Shaping a minibinder against a hemerythrin domain

The starting design is a helical minibinder of 63 residues, set against a hemerythrin domain-containing protein from Roseobacteraceae. Every structure and outcome here comes from computation, with nothing measured at the bench.

Target: MTDLSTQSLHDLNIDEASRPKAPKVSAATDMHRRQGRQLAAIHRHYLMEMAQIGAVLARIEARDTPPEHLKKIVLSLDMAENFRAFGSLCGRECQVLKFHHDIEGSDMFPRIEAAGGGKFREVVAKLLSEHEVVHELIIRLGRAADALADDPGEANFVQAATTYRKLEEVVRSHFGYEETELAEAIGYYLGAI

Starting design: METVEELMERLGFSKYNKMFFRLYLKNLKENPKLHKKFSGGSKETPEEFVKKRIIRFYKIIKQ

Structure prediction before any mutation:
Amino acid sequence: MTDLSTQSLHDLNIDEASRPKAPKVSAATDMHRRQGRQLAAIHRHYLMEMAQIGAVLARIEARDTPPEHLKKIVLSLDMAENFRAFGSLCGRECQVLKFHHDIEGSDMFPRIEAAGGGKFREVVAKLLSEHEVVHELIIRLGRAADALADDPGEANFVQAATTYRKLEEVVRSHFGYEETELAEAIGYYLGAI
Amino acid sequence: METVEELMERLGFSKYNKMFFRLYLKNLKENPKLHKKFSGGSKETPEEFVKKRIIRFYKIIKQ
């Protein structure tokens, strides 16, 4: 198994082509599928909260990137507040996402595997492997945010922004796969979550 | 003086949402540095902070 901590940010990707498909639950109704899609609302909440990070990044970039100022960041009270907000949001939203994945791994996924008689093992295994990529990106974003707070500058800003955008892309793809493949099983076996 | 648990019961939270916010509260109570980082230095207790997150979450999922 490759140690993700040694891979470049560019190479921290989810392999979408290798994603197994979930088996159909023939007894599931449209009501079951609607109940399982409640996961999508939970995921939308996480994505909306993460988008606050993007908004702060945009504010930092807009205030500090006129062409005559590209080579240095001038700290003002407003800019110091923007960096503090960025660090706080990154810390909170990364940890909140980790809580979500921990509950999936410790409760939701085992319940689906057991209730499905092992038929969902490949999908669950793939989702858990994708969690590892998300977890590595969470760690890197936290480090990038701390570095930017300690030494505000263009290089640290670019690293933080690039790491955030990679995490958002990976999380959005991961959530879509989970929703597509597990909504039926969640609704049928677990009901309202 | 509504607790996190009472609030979640009143809002009709499911098993997953209750587990999530229990974990959230537990982590903030056990790690004051984490709480300070989450709250941006606010004087809120972990319970007060988590109740605000519960209300925000509820409003979002009800939209």

The binder's second helix lies along a largely hydrophobic strip of the target that includes Val96, Phe99 and Ile103. Its third helix meets the target near Arg92 and Gln95, and its fourth rests against His45 and Glu49. Each variant is compared with the working design, the best one so far.

1. Q: Binder Tyr16 sits among target Ile42, His100, Ile103, Met108 and Ile193. Binder Leu23 touches target Phe99 and Ile103, while binder Phe57 meets target His45 and binder Ile61 grazes target Ala41. What does Y16W+L23F+F57Y+I61Y do? A: Predicted affinity falls steeply, and the starting design stays. The variant cannot be placed reliably on the target. Four larger side chains may crowd the interface, but none can be singled out.

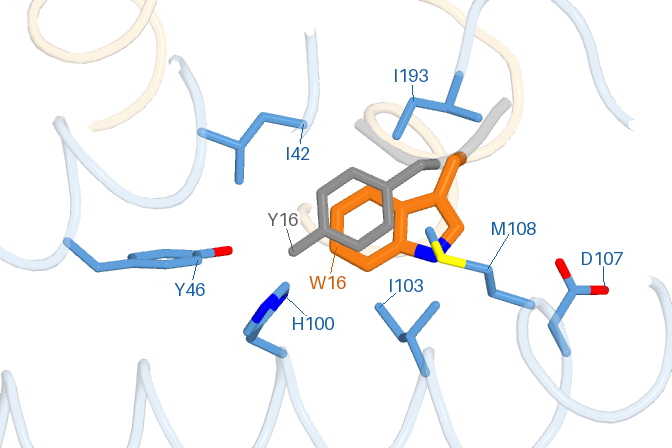
Y16W, with the variant laid onto the earlier pose near target Ile42, His100, Ile103 and Met108, showing the old side chain in gray, the new in orange and target residues in blue. Only one of the repeated predictions is pictured each time, with dashes for its possible hydrogen bonds; the text counts only contacts that most of the models share.

2. Q: Binder Ser14 hydrogen-bonds to the backbone of target Ile193, and binder Lys15 forms a salt bridge with target Asp107. Binder Tyr16 fills its hydrophobic niche, and binder Phe38 leans on target Gly91, Arg92 and Gln95. How does S14M+K15Y+Y16M+F38E fare? A: It suffers a large fall in predicted affinity and is dropped. No dependable binding arrangement emerges. Removing two interface rings and a salt bridge together is a plausible cause.

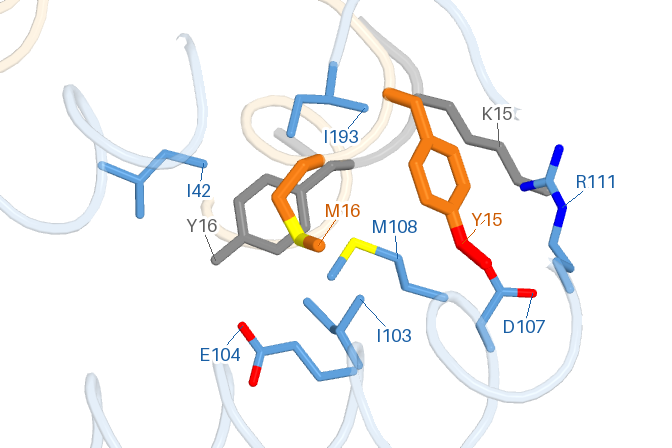
Y16M and K15Y beside target Ile103, Asp107, Met108 and Arg111.

3. Q: Binder Lys15 pairs with target Asp107 but also lies near the like charge of target Arg111. What comes of K15H? A: Predicted affinity holds about level, so lysine stays. Histidine makes a hydrogen bond to Asp107 in place of the salt bridge. Being mostly uncharged, it may give up attraction and repulsion in similar measure here.

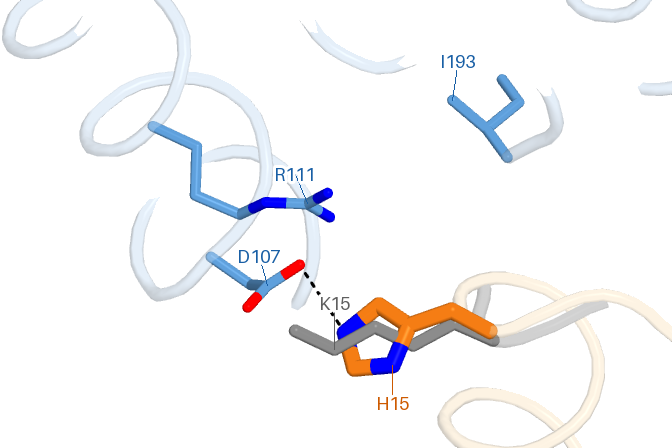
K15H near target Asp107, Arg111 and Ile193.

4. Q: Binder Asn27, on the second helix, touches target Phe99. What happens with N27W? A: Predicted affinity rises, and this becomes the working design. Tryptophan reaches target Gln95 as well as Phe99, probably burying more surface. Binder Tyr16 also changes partners, leaving target Ile42 and trading its hydrogen bond to His100 for bonds to Asp107 and Arg111, so the gain may not be wholly local.

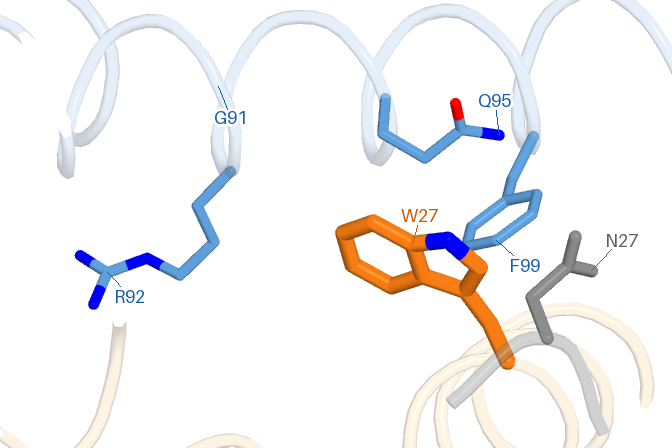
N27W beside target Arg92, Gln95 and Phe99.

5. Q: One helical turn away, binder Leu23 rests on target Phe99 and Ile103. How does L23Y compare? A: Predicted affinity falls, and leucine is retained. Tyrosine keeps the contact with Ile103 but loses Phe99. The ring may struggle to settle among its present neighbours, which include the binder's bulky Trp27.

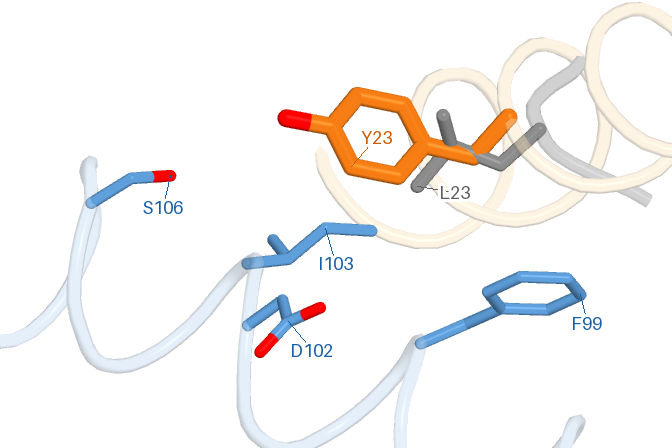
L23Y near target Phe99, Asp102 and Ile103.

6. Q: With Trp27 in the binder, its Lys15 still forms the salt bridge to target Asp107. What does K15H do in this setting? A: This time predicted affinity falls, so the edit is set aside. Histidine again hydrogen-bonds to Asp107, and the binder even gains some packing elsewhere. The contacts do not explain why the same exchange was neutral before.

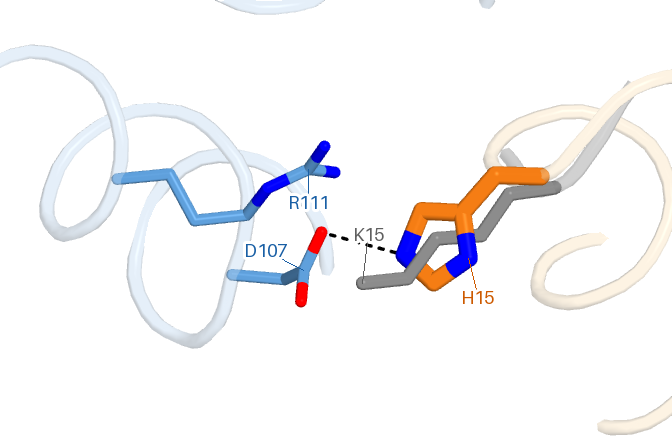
K15H with target Asp107 and Arg111.

7. Q: Binder Arg53, on the fourth helix, forms a salt bridge with target Glu49 while lying near the positive charge of target Arg92. What follows from R53E? A: Predicted affinity falls sharply, and arginine stays. The new glutamate sits close to Glu49, and binder Arg56 stops packing against that residue. Turning an attraction into a repulsion likely costs far more than any relief near Arg92.

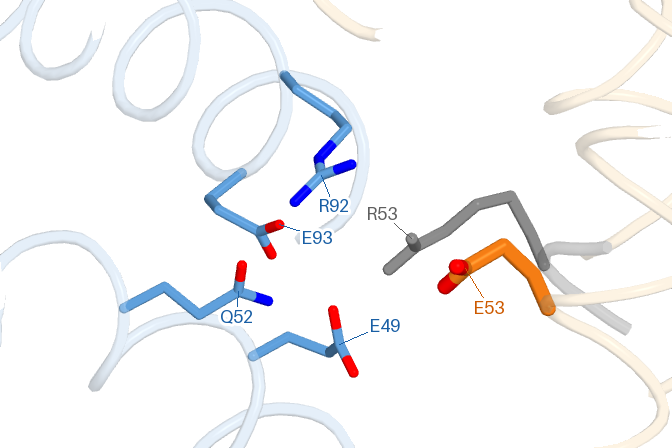
R53E among target Glu49, Gln52, Arg92 and Glu93.

8. Q: Binder Tyr16 now hydrogen-bonds to target Asp107 and Arg111 while touching Ile103, Met108 and Ile193. Binder Met19 meets target Ile103, binder Leu23 meets target Phe99 and Ile103, and binder Trp27 covers target Gln95 and Phe99. What is the effect of Y16F+M19A+L23Y+W27K? A: Predicted affinity rises, and all four edits enter the working design. Binder Phe16 nestles among target Ile42, His100, Ile103, Glu104, Met108 and Ile193, while binder Ala19 only brushes Ile103. Binder Tyr23 touches target Phe99 and Ile103 and hydrogen-bonds to Asp102. Binder Lys27 keeps contact with Phe99, though binder Lys15 loses its salt bridge. Slimmer neighbours at 19 and 27 may give Tyr23 room it lacked before, but the credit belongs to the combination.

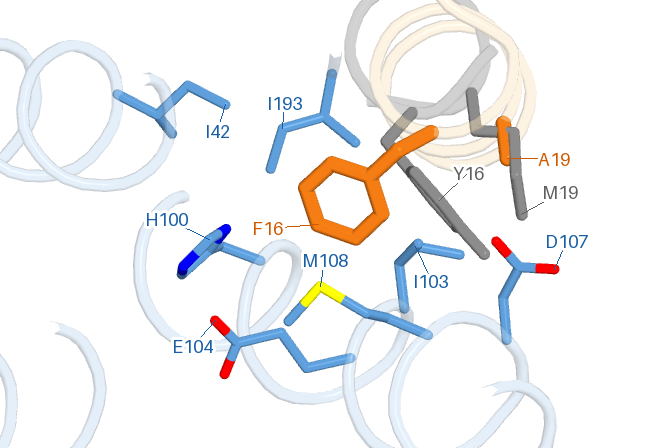
Y16F and M19A near target Ile42, His100, Ile103 and Met108.

9. Q: Binder Asn31 lies in a loop and has no lasting contact with the target. Does N31D make a difference? A: Predicted affinity is essentially unchanged, and the edit is not kept. Aspartate finds no steady partner either, so its charge probably has little to act on.

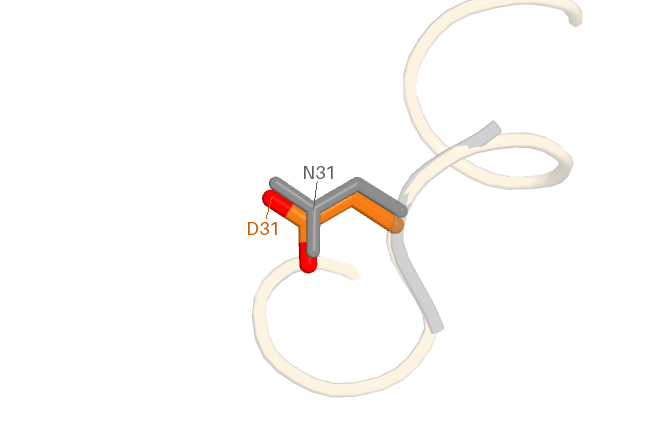
N31D, with no target residue close enough to be drawn.

10. Q: Binder Glu44 is another loop residue with no steady hold on the target. What does E44L bring? A: Predicted affinity stays about the same, and glutamate remains. Leucine also stays clear of the target, presumably leaving it no surface to bury at the interface.

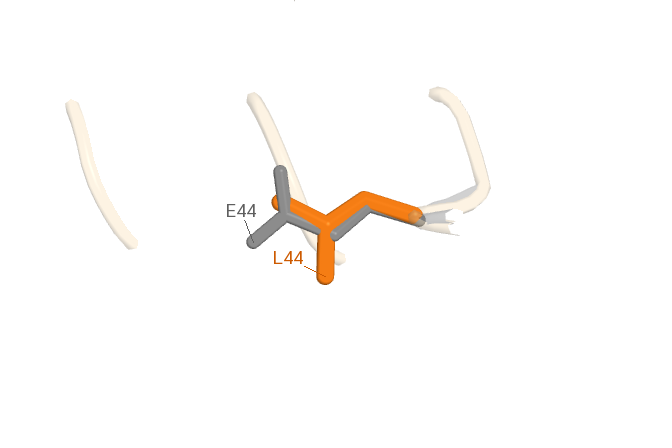
E44L, with no target residue near enough to show.

11. Q: Binder Asn17 skims target Ile42 and Ile193, and binder Tyr23 hydrogen-bonds to target Asp102. Binder Arg53 now bridges to target Glu49 and Glu93, and binder Ile60 touches target His45 and Met48. Where does N17M+Y23F+R53A+I60R lead? A: Predicted affinity falls a long way, leaving the working design as it was. The model finds no convincing placement. Losing the tyrosine hydroxyl and the arginine's salt bridges could both matter, but the four edits cannot be separated.

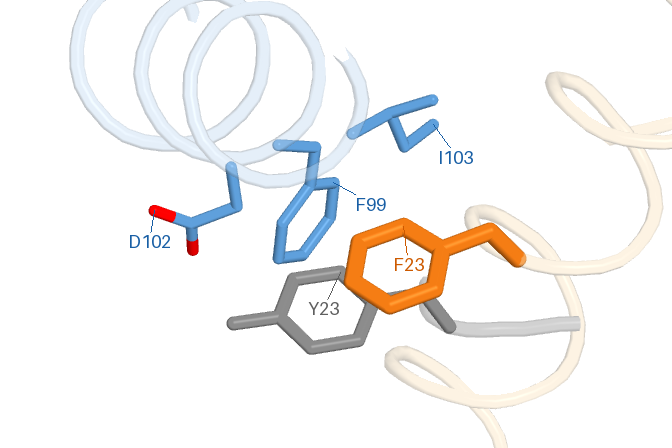
Y23F beside target Phe99, Asp102 and Ile103.

12. Q: Binder Ser14, in the loop just before the second helix, touches Ile193 at the target's C-terminus. What does S14G do? A: Predicted affinity rises, and glycine is carried forward. It makes only glancing contact with target Ala192 and Ile193, but binder Asn17 now packs against Ile193 and forms a backbone-to-backbone hydrogen bond with it. Removing the side chain probably lets the target's tail come closer.

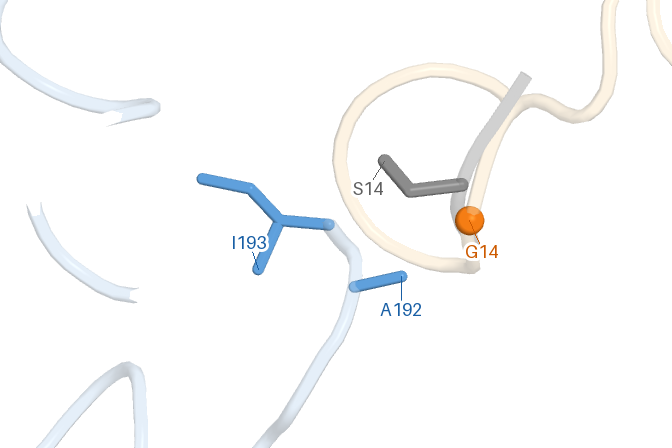
S14G next to target Ala192 and Ile193.

13. Q: Binder Phe38 lies against target Arg92, Gln95, Val96 and Phe99, with a backbone hydrogen bond to Arg92. How does F38N turn out? A: Predicted affinity falls, so phenylalanine stays. Asparagine holds no steady contact, and binder Arg53 loses its bridge to target Glu49. A small polar side chain seems unable to cover this patch, and the ring may also help seat the fourth helix.

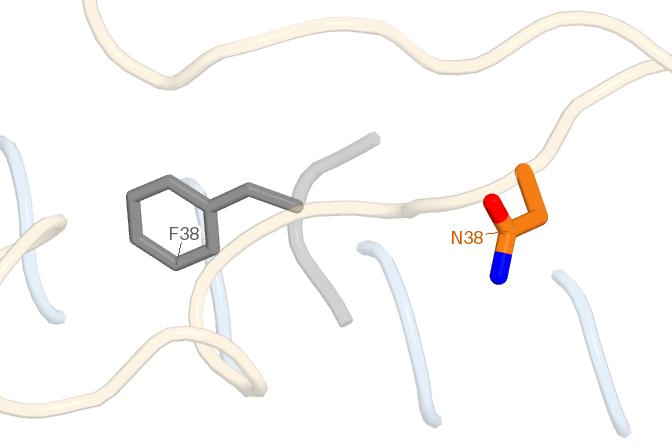
F38N, with the old binder laid onto the new pose and no target residue close enough to be drawn.

14. Q: Binder Phe16 is surrounded by target Ile42, His100, Ile103, Glu104, Met108 and Ile193. What happens with F16W? A: The result is a fall in predicted affinity, and the edit is discarded. Tryptophan no longer touches Ile42 or His100, and binder Lys15, Asn17 and Phe20 each give up some packing. The double ring is probably too large to sit as deeply in the niche.

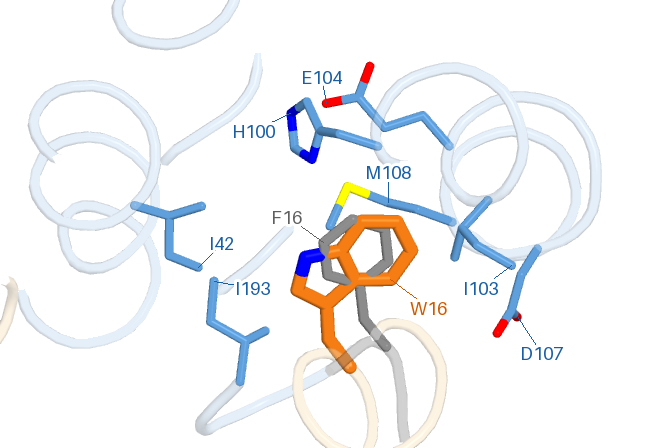
F16W among target Ile42, His100, Ile103, Met108 and Ile193.

15. Q: Binder Arg53 pairs with target Glu49 and Glu93, still close to target Arg92. What comes of R53I? A: Predicted affinity falls, and arginine is kept. Isoleucine makes no lasting contact, while binder Phe20 loses target Val96 and binder Phe38 loses its backbone bond to Arg92. Together with the glutamate result, this suggests the site favors a long, positive side chain.

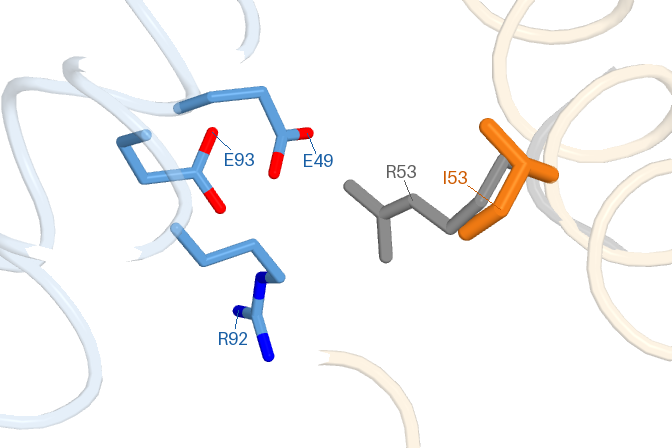
R53I near target Glu49, Arg92 and Glu93.

The best design overall is the one from variant 12, which differs from the start by S14G+Y16F+M19A+L23Y+N27K. Its predicted affinity is far higher, and its interface is modelled with confidence.

Final design: METVEELMERLGFGKFNKAFFRYYLKKLKENPKLHKKFSGGSKETPEEFVKKRIIRFYKIIKQ

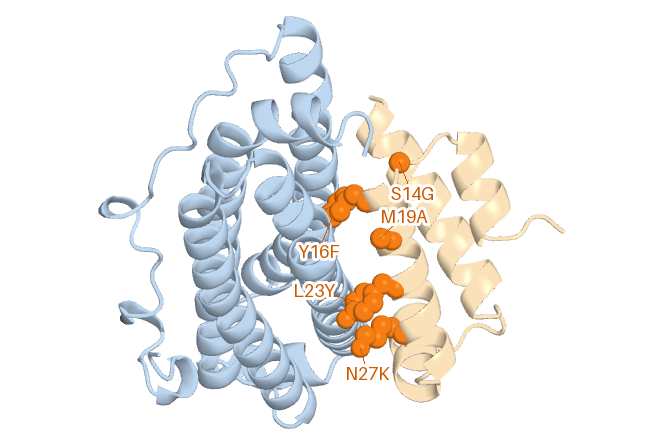
The final complex, with the target in pale blue, the binder in pale orange and the side chains that differ from the start as orange spheres.

The predictions favor a binder that lays aromatic rings along the target's hydrophobic strip. Binder position 16 suits phenylalanine, tucked between target Ile42, His100 and Met108. Binder Phe20 and Tyr24, never varied, cover target Val96 and Phe99, joined by binder Phe38. Tyrosine at binder position 23 can reach target Asp102, but was favored only alongside Phe16, Ala19 and Lys27.

At the edges, the models prefer glycine at binder position 14, where neighbouring Asn17 can then bond to target Ile193, and arginine at 53, facing target Glu49 and Glu93. Binder Arg56, Phe57, Ile60 and Ile61 complete the contact with the target helix running from Ala41 to Glu49.

The predictions argue against tryptophan at binder position 16, a small polar residue at 38, and an acidic or short hydrophobic one at 53. Histidine at 15 brings no predicted gain, and neither do the edits tried at loop positions 31 and 44, which lie away from the target.